Scientist: The target is the peroxide-responsive transcriptional repressor PerR from Rugosimonospora.

Its sequence is: MGGGQAHADGDGIAQVLRAAGLTITAPRRAVYRLLFGRERPVGAGEVFDLLRADGSRLGITSVYRVLHSFAGAGLVHVFAGEEQRYRICDPVPHAHLVCEECGRVIERPADTVRQWLSAARHDADFVANVERSDVYGLCGRCRPGSHVGPTPSASTVGDTP

The starting minibinder is: SNSEIRYLYQQFEVVADAYDDFEAEAEENGDANSEEFRRRRRQFERQLEQLWQQLVRLLQEQQ

Structure prediction before any mutation:
Amino acid sequence: MGGGQAHADGDGIAQVLRAAGLTITAPRRAVYRLLFGRERPVGAGEVFDLLRADGSRLGITSVYRVLHSFAGAGLVHVFAGEEQRYRICDPVPHAHLVCEECGRVIERPADTVRQWLSAARHDADFVANVERSDVYGLCGRCRPGSHVGPTPSASTVGDTP
Amino acid sequence: SNSEIRYLYQQFEVVADAYDDFEAEAEENGDANSEEFRRRRRQFERQLEQLWQQLVRLLQEQQ
């Protein structure tokens, strides 16, 4: 969690948006403020719901447009699933272990994941994108030790658009 | 094509307007936490997500 998350107040959000090459708009400020400091990724519908609870009149279309612009600018990571979910990410290269049950995200240095990806794709004539290499499964809280753990966990990519 | 993007955006806006109205009606009626509301909400979100993913794919092809 890098310095970008320290810009939750005042014009700190404006500085983050400007540094990302985004024009500063009230919708972008509002969505960024909502996402700031959250460890669990959230979908567009949840962002919309939280904005409404906060008194915002921003429509769902604007929420999608803002999230898309953040993803394109690298301000948020997009997590795969039936609905895409978004989380502000540190710009330092890293990969994610994502709990499919509670949404907990565990960050791992890219180097540890890069070594595995190198081995997995060795003869596949494939260039892996390490920074989009998320691993989906169950965290320790969501997987009590009473049952034999499944050997294969849900793989990333492939089953998302 | 630009016309395909415009068409999908128009379809997205129709569903989004219906979703906004649904949310506003549920809030006014105090039904925002019922299970039926959450189920219908997920249906709207699924439709929006599908349309949005198609839009993003076409927009990326323009880049």
């Amino acid at each position: 969690m890098g310095g970008g998350q320290a810009h939750a107040d005042g014009d700190g959000i404006a500085q983050v948006l400007r540094a990302a090459g985004l024009t500063i708009t009230a919708p972008r400020r509002a969505v960024y403020r909502l996402l700031f400091g959250r460890e669990r990724p959230v979908g567009a519908g949840e962002v919309f719901d939280l904005l409404r609870a906060d008194g915002s009149r921003l429509g769902i279309t604007s929420v999608y447009r803002v999230l898309h612009s953040f993803a394109g600018a690298g301000l948020v990571h997009v997590f795969a699933g039936e609905e895409q979910r978004y989380r502000i990410c540190d710009p330092v290269p890293h990969a994610h272990l994502v709990c499919e049950e509670c949404g907990r995200v565990i960050e791992r240095p890219a180097d540890t994941v890069r070594q595995w990806l190198s081995a997995a794709r060795h003869d596949a004539d494939f260039v892996a994108n390490v920074e989009r290499s998320d691993v989906y499964g169950l965290c320790g809280r969501c997987r009590p030790g009473s049952h034999v753990g499944p050997t294969p966990s849900a793989s990333t990519v492939g089953d998302t658009p | 094509s630009n016309s395909e993007i415009r068409y999908l955006y128009q379809q997205f806006e129709v569903v989004a307007d219906a979703y906004d109205d649904f949310e506003a009606e549920a809030e006014e009626n105090g039904d925002a936490n019922s299970e039926e509301f959450r189920r219908r909400r997920r249906q709207f979100e699924r439709q929006l997500e599908q349309l949005w993913q198609q839009l993003v794919r076409l927009l990326q092809e323009q880049q």

Colleague: All the structures and changes in binding discussed here are computed predictions, not measurements.

Scientist: The first candidate is F12W, in the binder's first helix. What does F12 touch, and how does the edit fare?

Colleague: The starting design cannot be placed reliably on the target, so its contacts are unknown. F12W scores below it. The candidate's placement is also uncertain, leaving the drop unexplained.

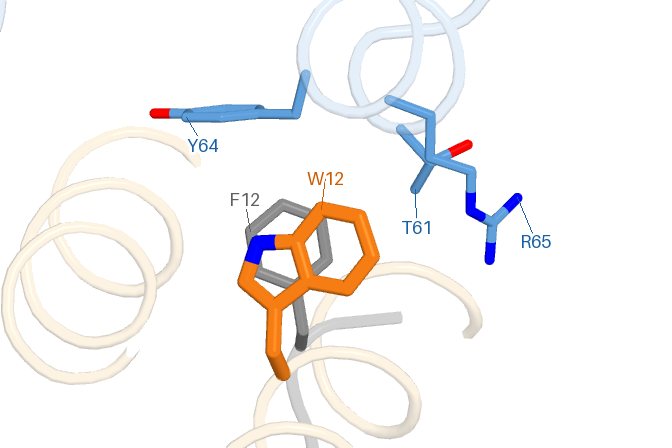
F12W is shown with the old side chain in gray, the new one in orange, and target residues T61, Y64 and R65 in blue. Here and below, any dashes link polar atoms that lie close in one sampled model; the text counts only contacts that most of the models share.

Scientist: What about D20N, which removes a negative charge from the same helix?

Colleague: It scores about level with the start, still without a dependable binding position. The binder keeps D20.

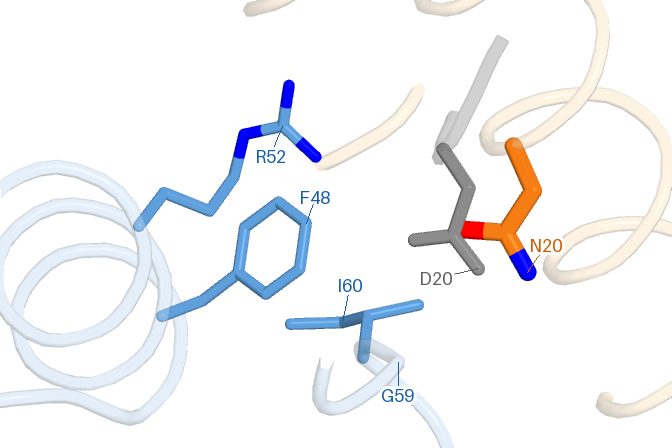
D20N is shown with target residues F48, R52, G59 and I60.

Scientist: In the second helix, what does R41Y do?

Colleague: Trading that positive charge for an aromatic ring is expected to reduce affinity. There is no trustworthy interface to show why.

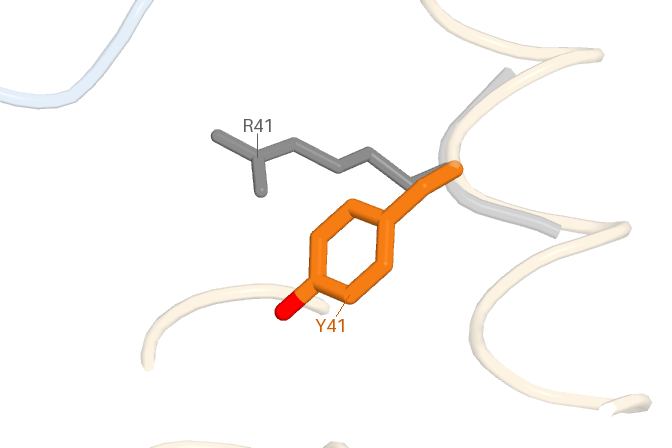
R41Y is shown with the old binder laid onto the new pose and no target residue near enough to draw.

Scientist: And E13A+Y19L+D20E, all in the first helix?

Colleague: This removes one acid, replaces a ring with leucine and lengthens another acid. It is a poorer predicted binder than the start, and where it sits remains unclear.

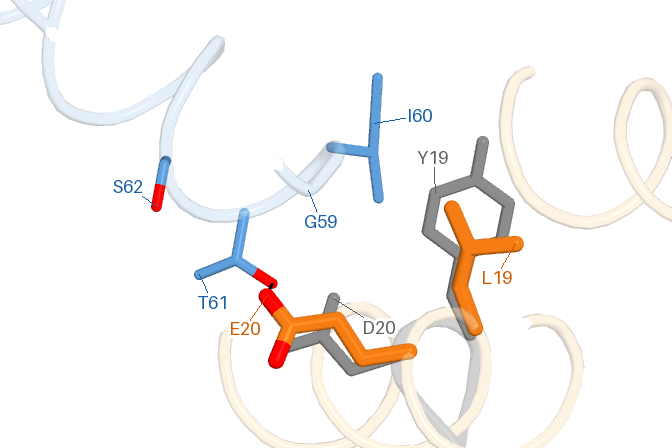
D20E and Y19L appear with target residues G59, I60, T61 and S62, with the old binder laid onto the new pose.

Scientist: F12Y+E49S puts a hydroxyl on each helix. How does that compare?

Colleague: It scores below the start. With no reliable contacts and both edits made together, neither can be singled out.

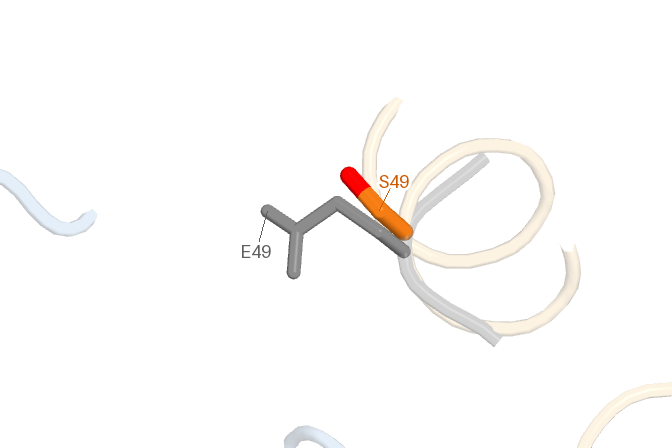
E49S appears with the old binder overlaid on the new pose and no target residue within drawing range.

Scientist: Suppose the binder's F12 is cut back to a methyl group, with F12A?

Colleague: That gives a poorer predicted binder, again with no settled placement to interpret. The starting sequence remains the best design so far.

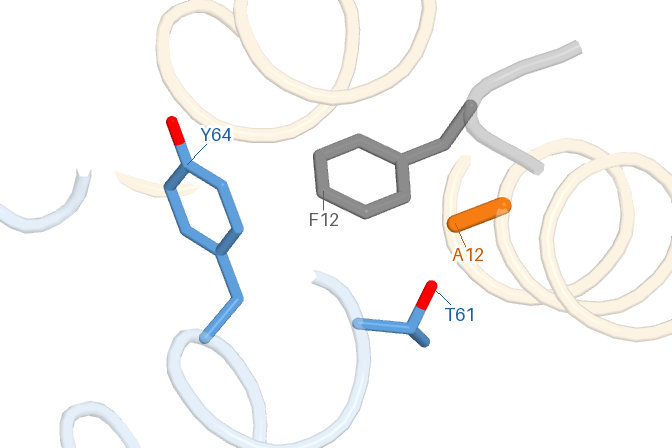
F12A is shown with target residues T61 and Y64.

Scientist: E45Y replaces an acid in the second helix with an aromatic ring. What happens?

Colleague: This candidate scores far above the start and becomes the best design so far. It now has a well-defined position, with binder Y45 lying against target G45, F48, D49 and I60 and hydrogen bonding to D49. The ring probably covers a partly hydrophobic patch, where glutamate would have brought its negative charge close to the target's aspartate.

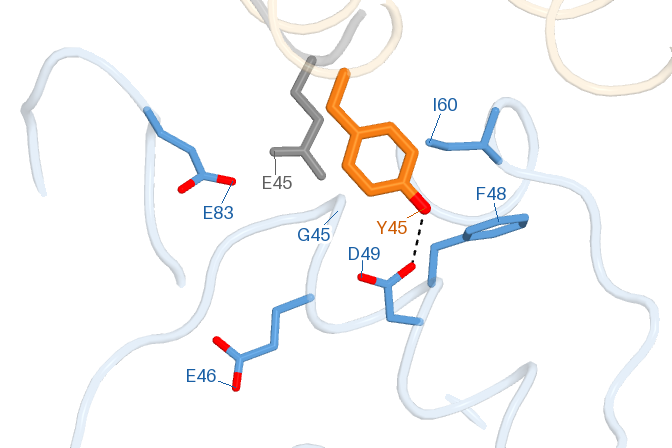
E45Y is shown among target residues G45, E46, F48, D49, I60 and E83.

Scientist: With that edit carried forward, what about E23K+R41A+Y45F?

Colleague: Binder E23, in the first helix, forms a salt bridge with target R52, while binder R41 forms one with target D49, the tyrosine's hydrogen-bond partner. The combination is expected to reduce affinity. The new K23 pairs with target D49, A41 has no lasting contact, and F45 keeps only target G45 and I60. Binder Q53 also loses target E82 and Q84. These losses may outweigh contacts gained along the first helix, though no single edit can be blamed.

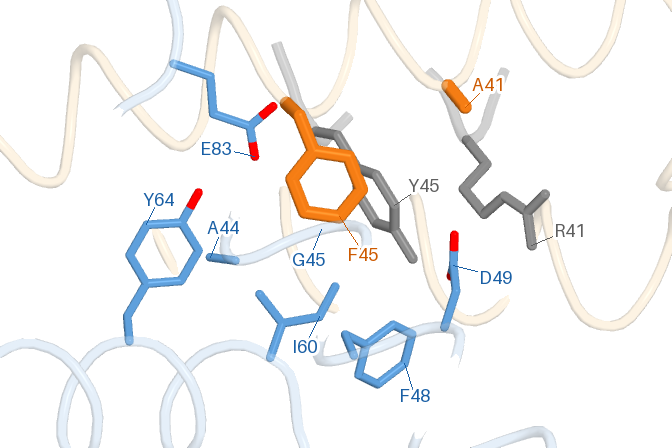
Y45F and R41A are shown with target residues including G45, F48, D49 and I60.

Scientist: How does Y45K+E49A+V56L fare, all along the second helix?

Colleague: Binder Y45 occupies the patch just described. Binder E49 hydrogen bonds to target Y64 and the Q84 backbone, close to the like-charged E83, and binder V56 grazes target H68. The candidate is a much poorer predicted binder than the best design so far. K45 makes a salt bridge with target D49 but leaves F48 and I60, A49 loses the bond to target Q84, and L56 makes only glancing contact. A new charge pair apparently cannot make up for the lost packing and hydrogen bonding.

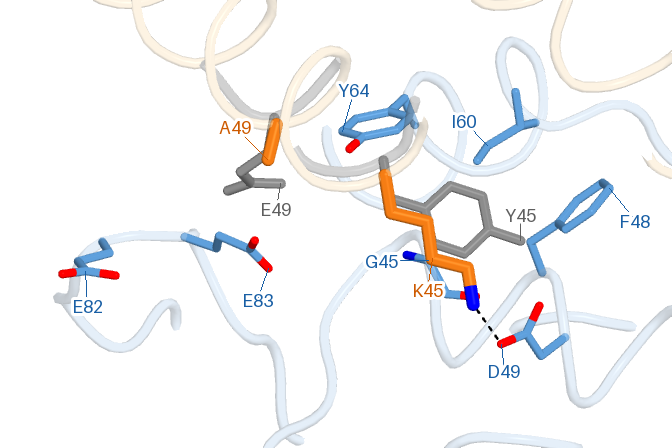
Y45K and E49A appear with target residues including G45, F48, D49, I60, Y64 and E83.

Scientist: E23V removes the binder's charged partner for target R52. What is the result?

Colleague: Predicted affinity is essentially unchanged, so the edit is not kept. Valine nestles against target F48 and R52, and binder E27 takes over the salt bridge. Binder Y19 and D20 reach target I60, while binder Y45 lets go of target D49. The gains and losses plausibly cancel.

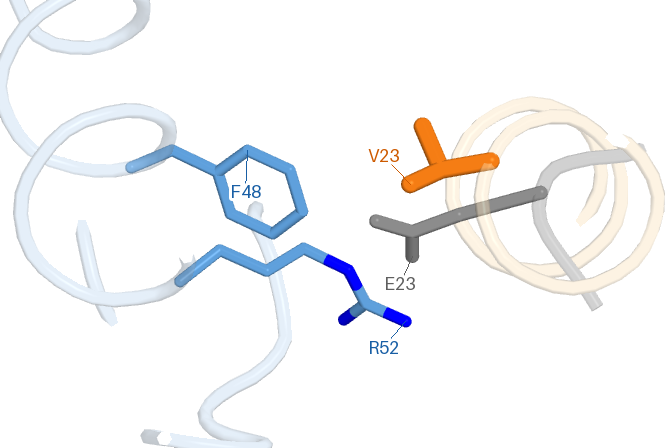
E23V is shown beside target residues F48 and R52.

Scientist: What about R41Y+E49Q+W52N, in the second helix?

Colleague: Binder R41 pairs with target D49, binder E49 bonds to target Y64 and Q84, and binder W52 rests against target Y64 and H68. The candidate scores below the best design so far. The binder shifts, with Y41 finding no stable partner and Q49 bonding to target E83 instead. N52 still touches target Y64 and hydrogen bonds to H68 and Y86. Those bonds may be a poor exchange for a broad ring and a salt bridge, but the shift makes the causes hard to separate.

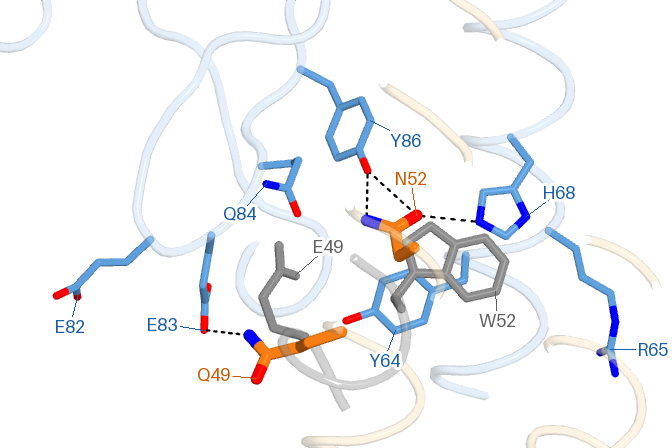
W52N and E49Q are shown with target residues including Y64, H68, E83, Q84 and Y86.

Scientist: In the best design so far, binder F12 sits against target T61 and Y64. What does F12Q do?

Colleague: It is expected to reduce affinity sharply, and the binder can no longer be placed with confidence. Since this is a lone edit, it suggests that the phenyl ring is an anchor that flexible, polar glutamine cannot replace. Tryptophan and alanine also score lower in the starting design, so size and shape probably matter too.

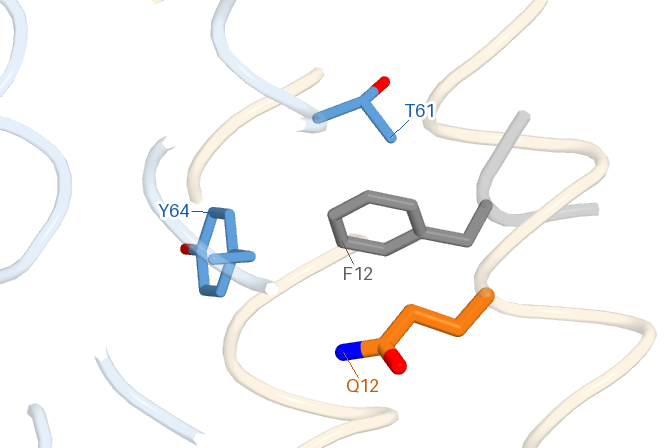
F12Q appears with target residues T61 and Y64.

Scientist: And F12H+Y19R+E49Q?

Colleague: Besides changing binder F12 and E49, this replaces Y19, which leans on target F48. It scores far below the best design so far, and no reliable placement remains. Making both aromatic positions more polar may undo their hydrophobic packing, although E49Q could contribute.

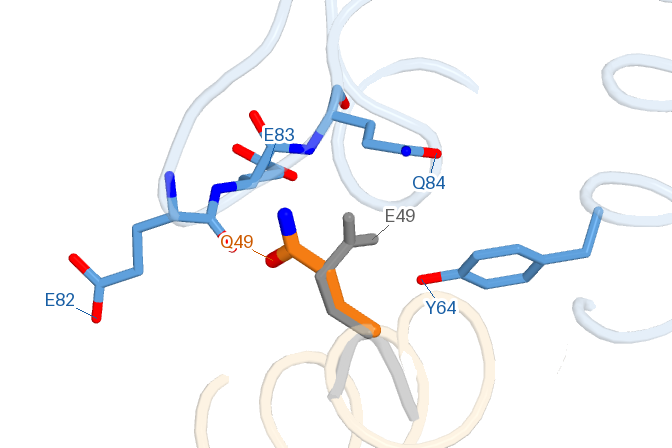
E49Q is shown with target residues Y64, E82, E83 and Q84, with the candidate laid onto the earlier design's pose.

Scientist: What do the residues changed in D31T+R41K touch, and how does it compare?

Colleague: Binder D31 lies in a loop with no persistent target contact, and R41 has its salt bridge to target D49. The candidate is a better predicted binder, so both edits join E45Y in the best design so far. K41 preserves the bridge, and T31 still has no regular partner. The contacts do not explain the gain or show which edit supplies it.

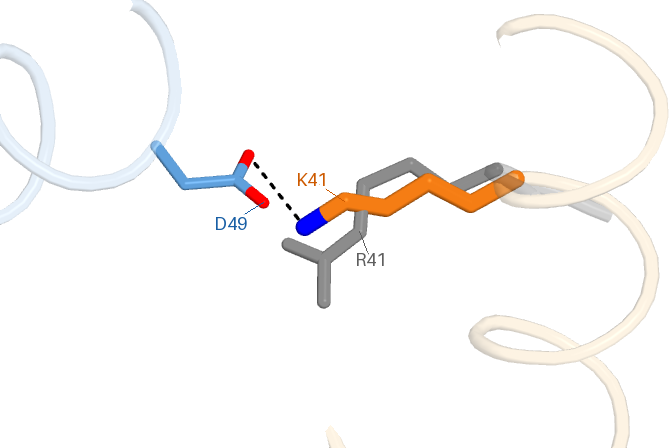
R41K is shown with target residue D49.

Scientist: From there, what about F12L+E13K+L48M?

Colleague: Binder F12 contacts target T61 and Y64, and its neighbour E13 hydrogen bonds to that threonine. In the second helix, binder L48 touches target I60. Together the edits are expected to reduce affinity greatly. L12 keeps target T61 but loses Y64, K13 has no sustained contact, and M48 still meets target I60. A looser fit around target T61 and Y64 is a likely cause, despite some new contacts elsewhere.

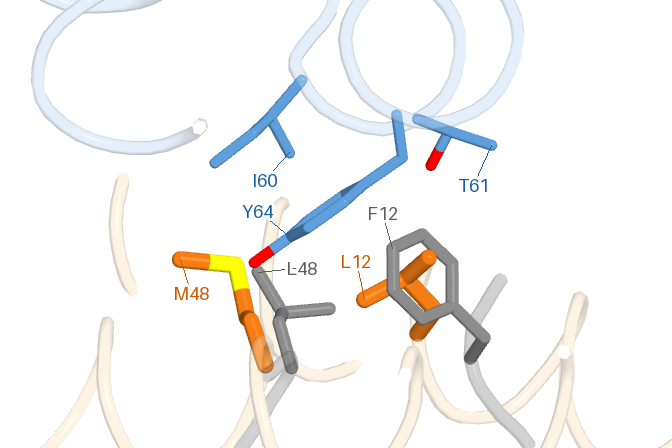
F12L and L48M appear with target residues I60, T61 and Y64.

Scientist: How does F22H+E23V+V56M do?

Colleague: In the binder's first helix, F22 has no consistent target contact and E23 pairs with target R52. Binder V56 only brushes target H68. This candidate scores above the best design so far and replaces it. H22 stays out of the interface, V23 meets target F48 and R52, and M56 settles against target H68. Binder Y19 and D20 gain contact with target I60, while binder Y45 loses target D49 and I60. Methionine's longer reach may help, given that E23V alone is neutral in an earlier design, but no candidate separates V56M from F22H.

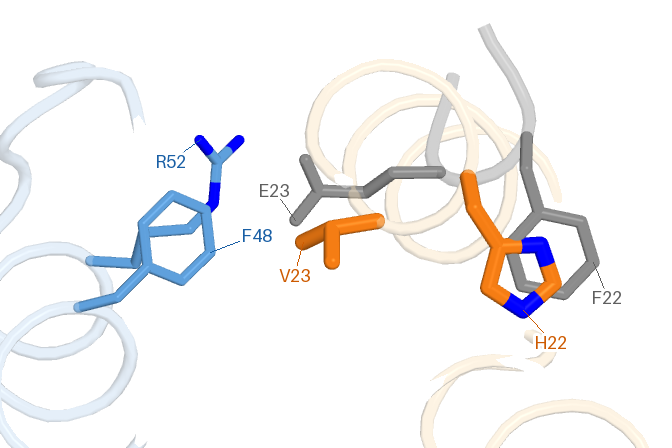
E23V and F22H are shown with target residues F48 and R52.

Scientist: Which design is best overall?

Colleague: The one carrying F22H+E23V+D31T+R41K+E45Y+V56M. It is a far better predicted binder than the start, with a confidently modelled interface.

Its sequence is: SNSEIRYLYQQFEVVADAYDDHVAEAEENGTANSEEFRRRKRQFYRQLEQLWQQLMRLLQEQQ

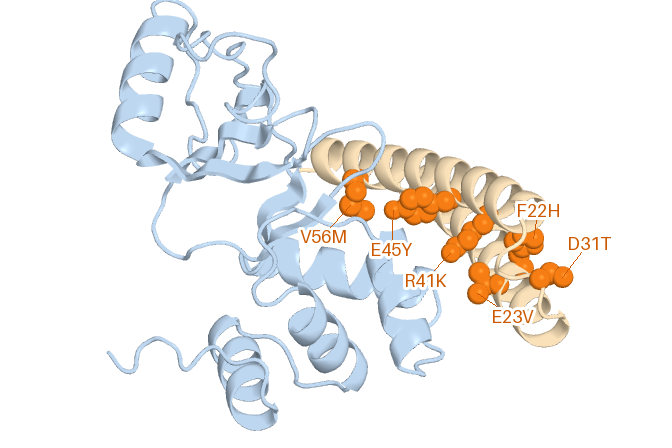
The whole final complex is shown with the target in pale blue, the binder in pale orange, and side chains that differ from the start as orange spheres.

Scientist: So what does this target want from a binder?

Colleague: The predictions favor aromatic anchors on both helices, most clearly phenylalanine at binder position 12, against target T61 and Y64, and tyrosine at 45. That tyrosine's partners vary between designs. In the final one, it lies against target G45 and E83 and hydrogen bonds to E83 and the backbone of A44 and G45.

Around these anchors, the favored design covers target F48, I60 and Y64 with nonpolar surface from binder Y19, V23 and L48, while the large W52 and M56 reach target H68. A positive side chain at binder position 41 pairs with target D49, and an acid at 23 or 27 pairs with target R52. Binder D20, E49 and Q53 add hydrogen bonds to the target's backbone. These supporting roles are less certain, resting mostly on modelled contacts and combined edits.

The predictions argue against small or polar replacements at binder position 12, a charged residue at 45, and combinations that strip away the rings at 19 or 52, the acids at 13 or 49, or the positive charge at 41.